# Minibinder design against a Planctomycetota (2Fe-2S)-binding protein

The target is a (2Fe-2S)-binding protein from a Planctomycetota bacterium.

Target sequence: MPMIHVVDKDVSVNAPPGDAILFALWDNHVTITSICGGNCSCGACNIEVLEGMENLPPISDDEAKVLSRIKRQGPNIRLACQSIPTGDVTIRIVPED

Starting binder: GPSFAEVRRRLEEFIARNPELKMMAQTLINMLEALGLDDEKDSGFLREIFDLADKANAATSLDEKMARLMEIRRAVREEVEAREQ

All structures and binding outcomes here are computed predictions, not measurements.

## Candidate 1

The binder swaps are T27D, R73F and R77Q. T27 and R73 touch target F23, R77 touches target P16, and both arginines form salt bridges with target D19 and D27.

This candidate is likely a far poorer binder than the starting design, which remains the current lead. No reliable pose emerges. Removing positive charge and adding negative charge beside the target's aspartates probably both hurt.

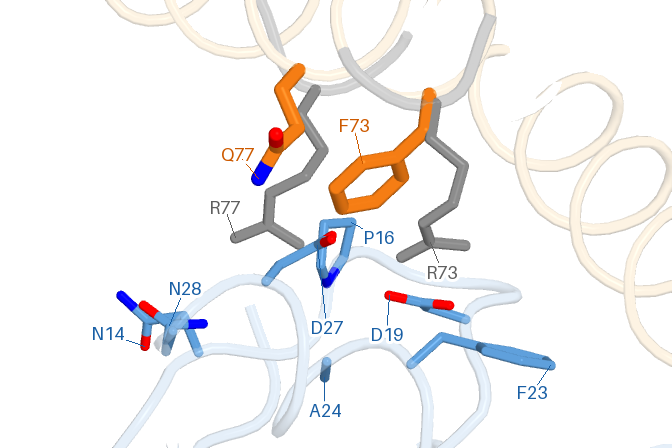
R73F and R77Q overlaid on the earlier pose near target D19, F23 and D27, with old side chains gray, new ones orange and target residues blue. Throughout, dashed lines are the polar contacts of just the one model drawn; a bond that most other predictions lack is treated as absent in the text.

## Candidate 2

The swaps are M23A, M24R and M70L. M23 rests against target G38, N39 and Q82, M24 meets target F23, and M70 grazes target D27.

Predicted affinity improves, and all three carry forward. A23 touches target F23, G38 and N39, with a backbone hydrogen bond to the last. R24 spans target F23 and W26, while L70 makes no lasting contact. Alanine may let helix 2 sit closer, and arginine suits aromatic rings, but their contributions are not separated.

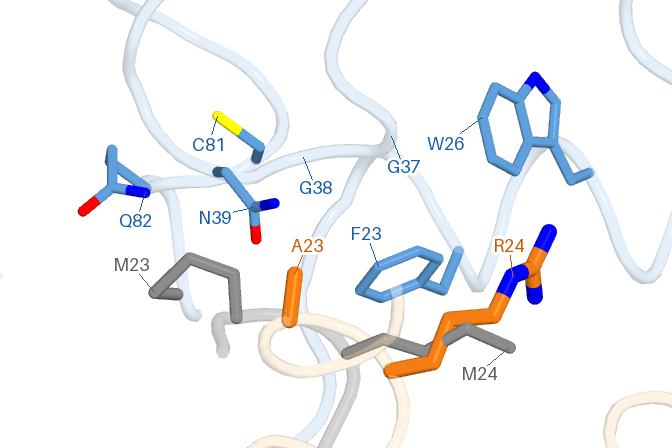
M23A and M24R beside target F23, W26, G38 and N39.

## Candidate 3

The swaps are E20F, A23Q and R77E. E20 brushes target N39, A23 sits against target F23, G38 and N39, and R77 touches target P16 and pairs with target D27.

Introducing them sharply decreases predicted affinity, leaving the pose uncertain. E77 would probably repel target D27, and Q23 may crowd the target's loop.

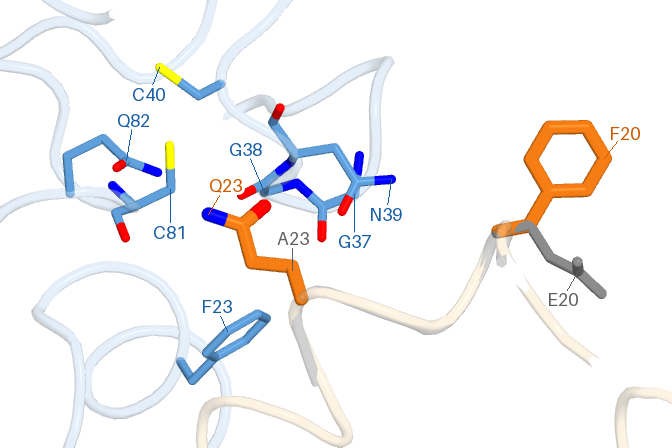
A23Q and E20F overlaid on the earlier pose near target F23, G38 and N39.

## Candidate 4

The swaps are T27S and E84I. T27 touches target D19 and F23, while E84 rests on target M1 and hydrogen-bonds to its backbone.

The result is likely a poorer binder than the current lead. S27 gains a hydrogen bond to target D19 and still meets target F23. I84 touches target M1 but cannot keep the hydrogen bond, a loss that may outweigh the gain.

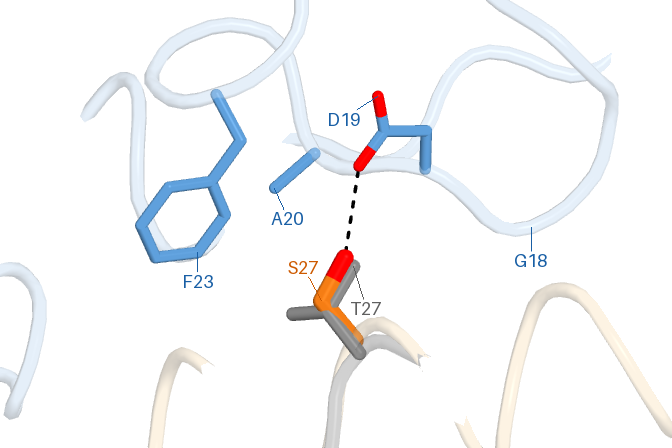
T27S beside target D19, A20 and F23.

## Candidate 5

The swaps are E20T, K22E and T27F. E20 and K22 skim target N39, and T27 lies against target D19 and F23.

Modelled affinity worsens greatly, and the binder cannot be placed with confidence. Phenylalanine may be too bulky for position 27, though the other swaps could contribute.

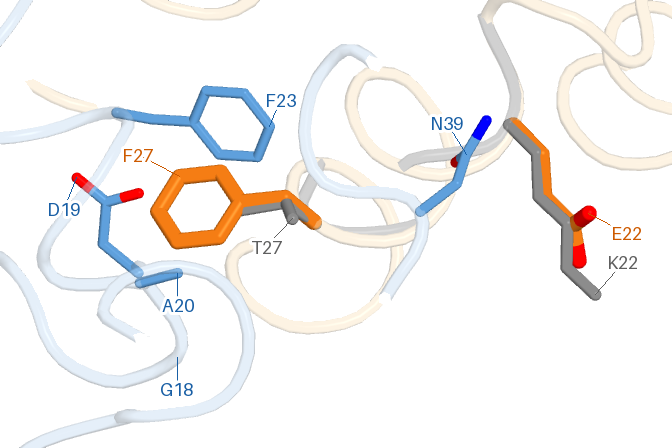
T27F and K22E overlaid on the earlier pose near target D19, F23 and N39.

## Candidate 6

The swaps are T27S, L28A and V80A. T27 touches target D19 and F23, L28 has no regular partner on the target, and V80 meets target M1 and P16.

Introducing them greatly increases predicted affinity, making this the current lead. S27 stays against target F23 and hydrogen-bonds to both target D19 and the target A20 backbone. A28 stays off the target, A80 only grazes its old partners, and binder A23 loses target N39.

Smaller side chains may let the serine settle deeper. T27S also appears in candidate 4, without the A20 bond, so its benefit seems to depend on the accompanying swaps.

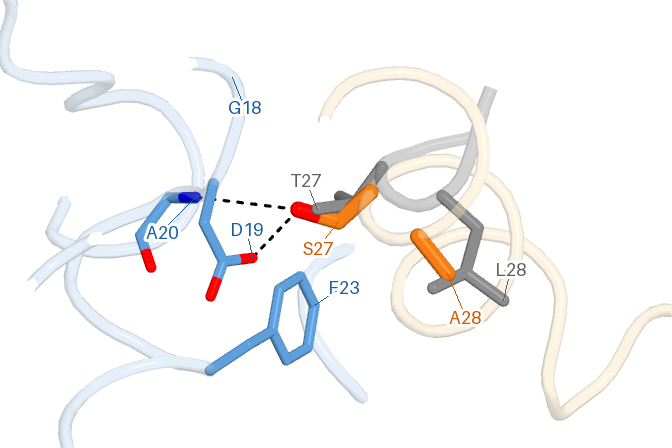
T27S and L28A, shown with target D19, A20 and F23.

## Candidate 7

The swaps are S27A, A80N and E84K. S27 hydrogen-bonds to target D19 and A20, A80 skims target M1 and P16, and E84 bonds to the target M1 backbone.

This is likely a much poorer binder than the current lead, with no dependable pose. Losing the serine hydroxyl and the glutamate's hydrogen bond could both matter.

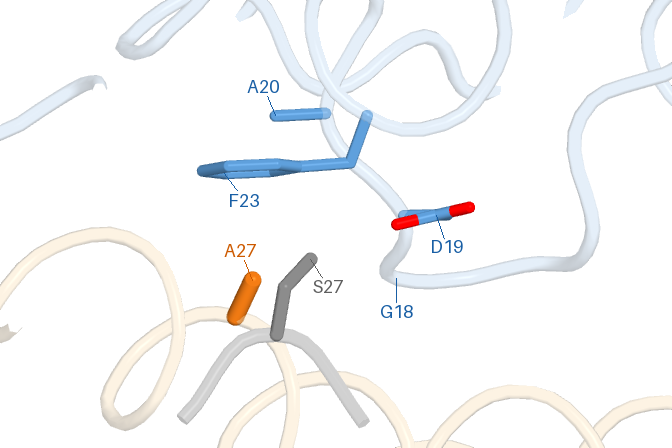
S27A beside target D19, A20 and F23.

## Candidate 8

The swaps are I15A in helix 1 and G44E in helix 3. Neither original residue touches the target consistently.

Predicted affinity improves, and both join the current lead. The new residues also stay off the target, so contacts do not explain the gain. Replacing glycine may steady helix 3.

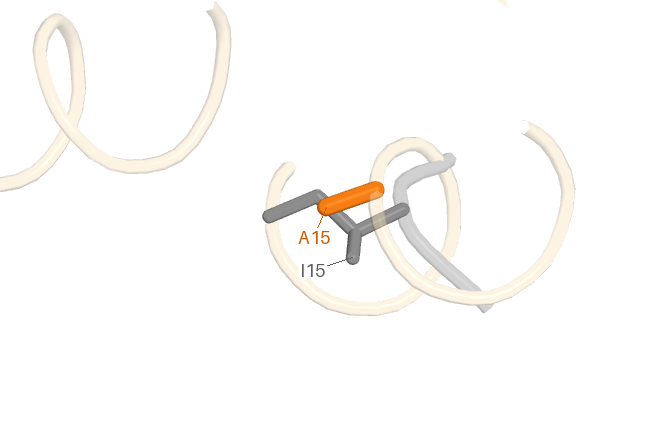
I15A, with no target residue near enough to draw.

## Candidate 9

The swaps are R24E, M31E and E84D. R24 lies against target F23 and W26 and now forms a salt bridge with target D27. M31 covers target P16 and D19, and E84 bonds to target M1.

Introducing them sharply decreases computed affinity, and no trustworthy pose remains. Both new glutamates would face target aspartates, suggesting charge repulsion.

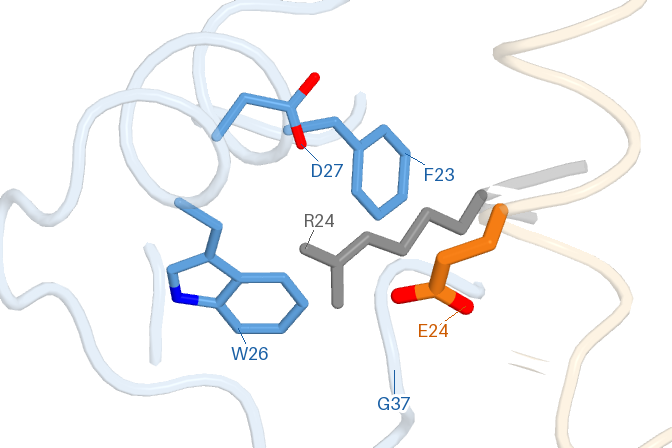
R24E overlaid on the earlier pose near target F23, W26 and D27.

## Candidate 10

The swaps are R24Q, R77K and A80Y. Both arginines pair with target D27, R24 also touching target F23 and W26, and R77 target P16. A80 brushes target M1 and P16.

The candidate is likely a far poorer binder than the current lead. Q24 keeps only target F23, K77 keeps only target P16, and Y80 meets target P16 and P17. The lost salt bridges are a plausible cause, as even lysine fails to hold one here.

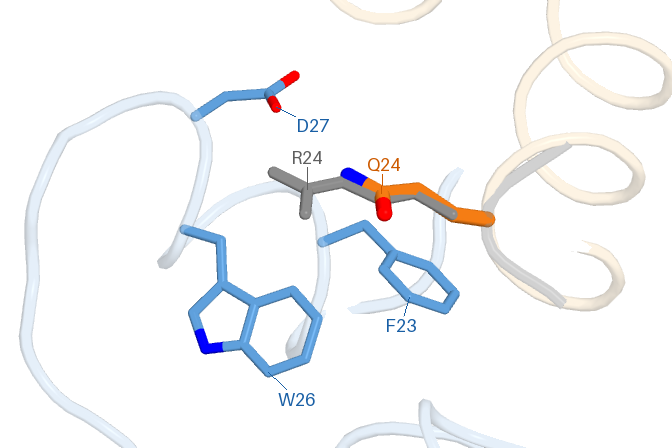
R24Q beside target F23, W26 and D27.

## Candidate 11

The swaps are R24M and E78R. R24 engages target F23, W26 and D27, while E78 has no stable target contact.

Predicted affinity worsens markedly. M24 retains only target F23, R78 stays clear of the target, and binder A80 leans more on target P16. Losing arginine's charge and its reach to target W26 probably explains the drop, although E78R is not tested alone.

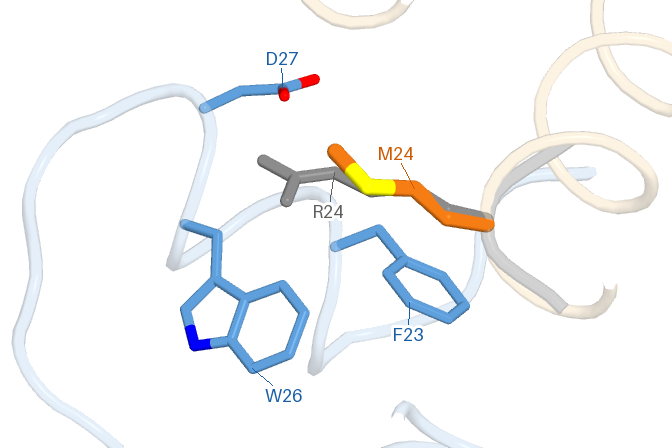
R24M beside target F23, W26 and D27.

## Candidate 12

The swaps are P19L, S27T and L70Q. P19 grazes target N39, S27 bonds to target D19 and A20, and L70 skims target D27.

Introducing them decreases predicted affinity. L19 and Q70 remain marginal, and binder M31 gains target G18. T27 keeps the bond to target D19 but loses the one to target A20, perhaps because its extra methyl shifts the hydroxyl.

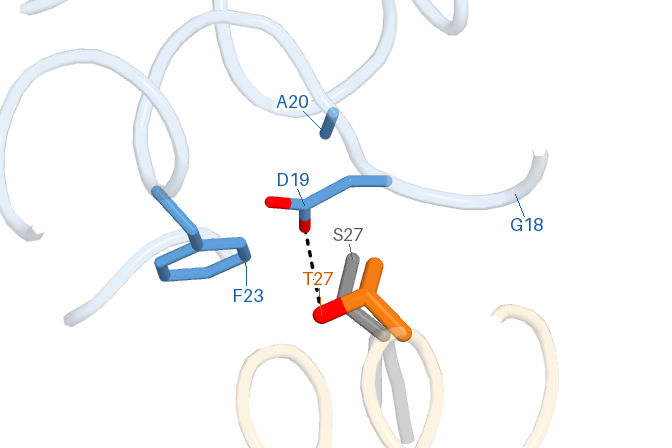
S27T beside target D19, A20 and F23.

## Candidate 13

The swaps are A23N and L70M. A23 sits against target F23 and G38, and L70 brushes target D27.

This is likely a much poorer binder than the current lead. Yet N23 adds hydrogen bonds to target N39 and the target G38 backbone, M70 remains peripheral, and binder A80 gains firmer contact with target P16. The contacts do not explain the decline, though crowding or burial of the amide might.

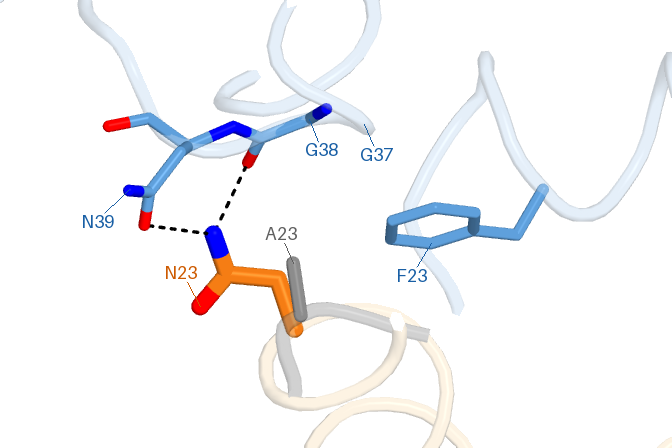
A23N beside target F23, G38 and N39.

## Candidate 14

The swaps are S27R, R73M and E81S. S27 bonds to target D19 and A20, R73 bridges target D19 and D27, and both touch target F23. E81 rests on target M1.

Modelled affinity worsens greatly, with no convincing pose. Arginine is probably too large at 27, and methionine cannot form salt bridges at 73.

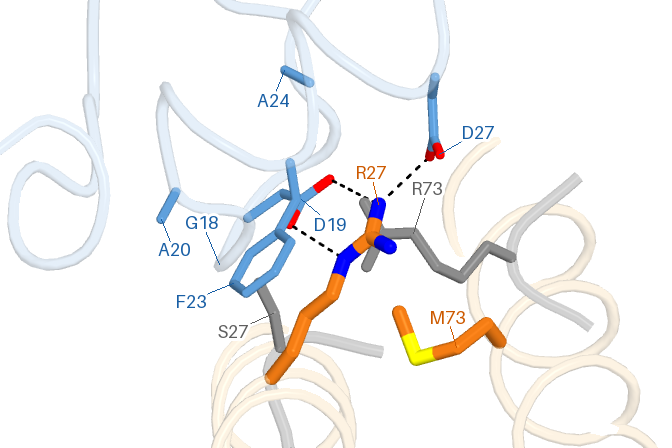
S27R and R73M near target D19, A20, F23 and D27.

## Candidate 15

The swaps are A23V, R24D and A80V. A23 meets target F23 and G38, R24 engages target F23, W26 and D27, and A80 skims target M1 and P16.

Introducing them sharply decreases predicted affinity and leaves the pose unresolved. D24 probably repels target D27, and the valines may hinder a close approach.

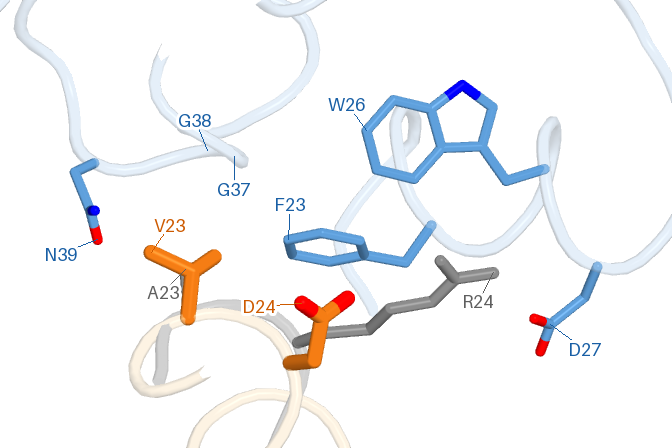
A23V and R24D overlaid on the earlier pose near target F23, W26, D27 and G38.

## Candidate 16

The swaps are R24D, R73Y and E81S. Both arginines touch target F23 and pair with target D27, R73 also pairs with target D19, and E81 meets target M1.

The candidate is likely a far poorer binder than the current lead, and its placement is unreliable. Removing both positive charges from this acidic patch is the probable reason.

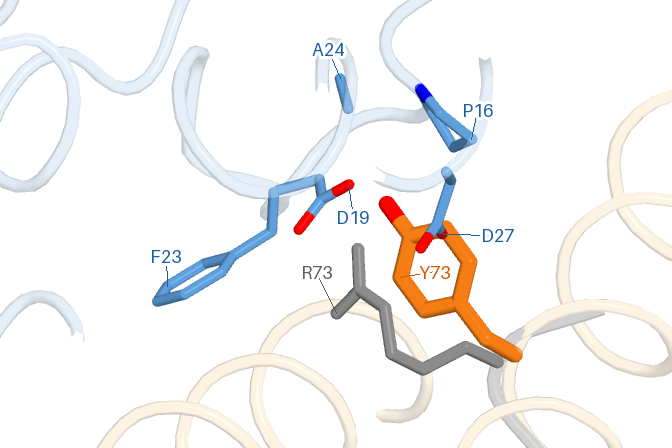
R73Y overlaid on the earlier pose near target D19, F23 and D27.

## What the predictions favor

Candidate 8 is the best overall, predicted to bind far better than the start and with a confidently modelled interface. It carries I15A, M23A, M24R, T27S, L28A, G44E, M70L and V80A.

Final binder: GPSFAEVRRRLEEFAARNPELKARAQSAINMLEALGLDDEKDSEFLREIFDLADKANAATSLDEKMARLLEIRRAVREEAEAREQ

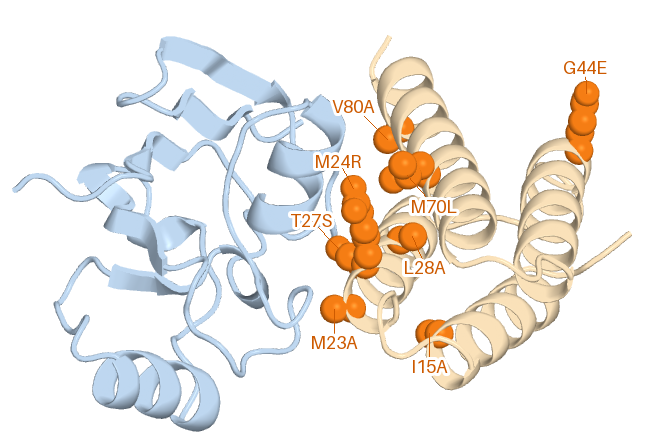
The final complex, with the target pale blue, the binder pale orange and changed side chains as orange spheres.

The predictions favor arginines at binder positions 24, 73 and 77, surrounding target D27. R73 also pairs with target D19, and R24 lies against target F23 and W26. Small residues suit the tight spots: alanine at 23 against target F23 and G38, and serine at 27 bonding to target D19 and A20.

Binder N30, M31 and A34 cover the target loop from P16 to D19. At the edge, A80 stays small, while E81 and E84 meet target M1, with E84 accepting a backbone hydrogen bond.

The models disfavor replacing those arginines, adding acids opposite the target's aspartates, and enlarging binder positions 23 or 27. Because swaps are always tested in groups, these preferences are inferences.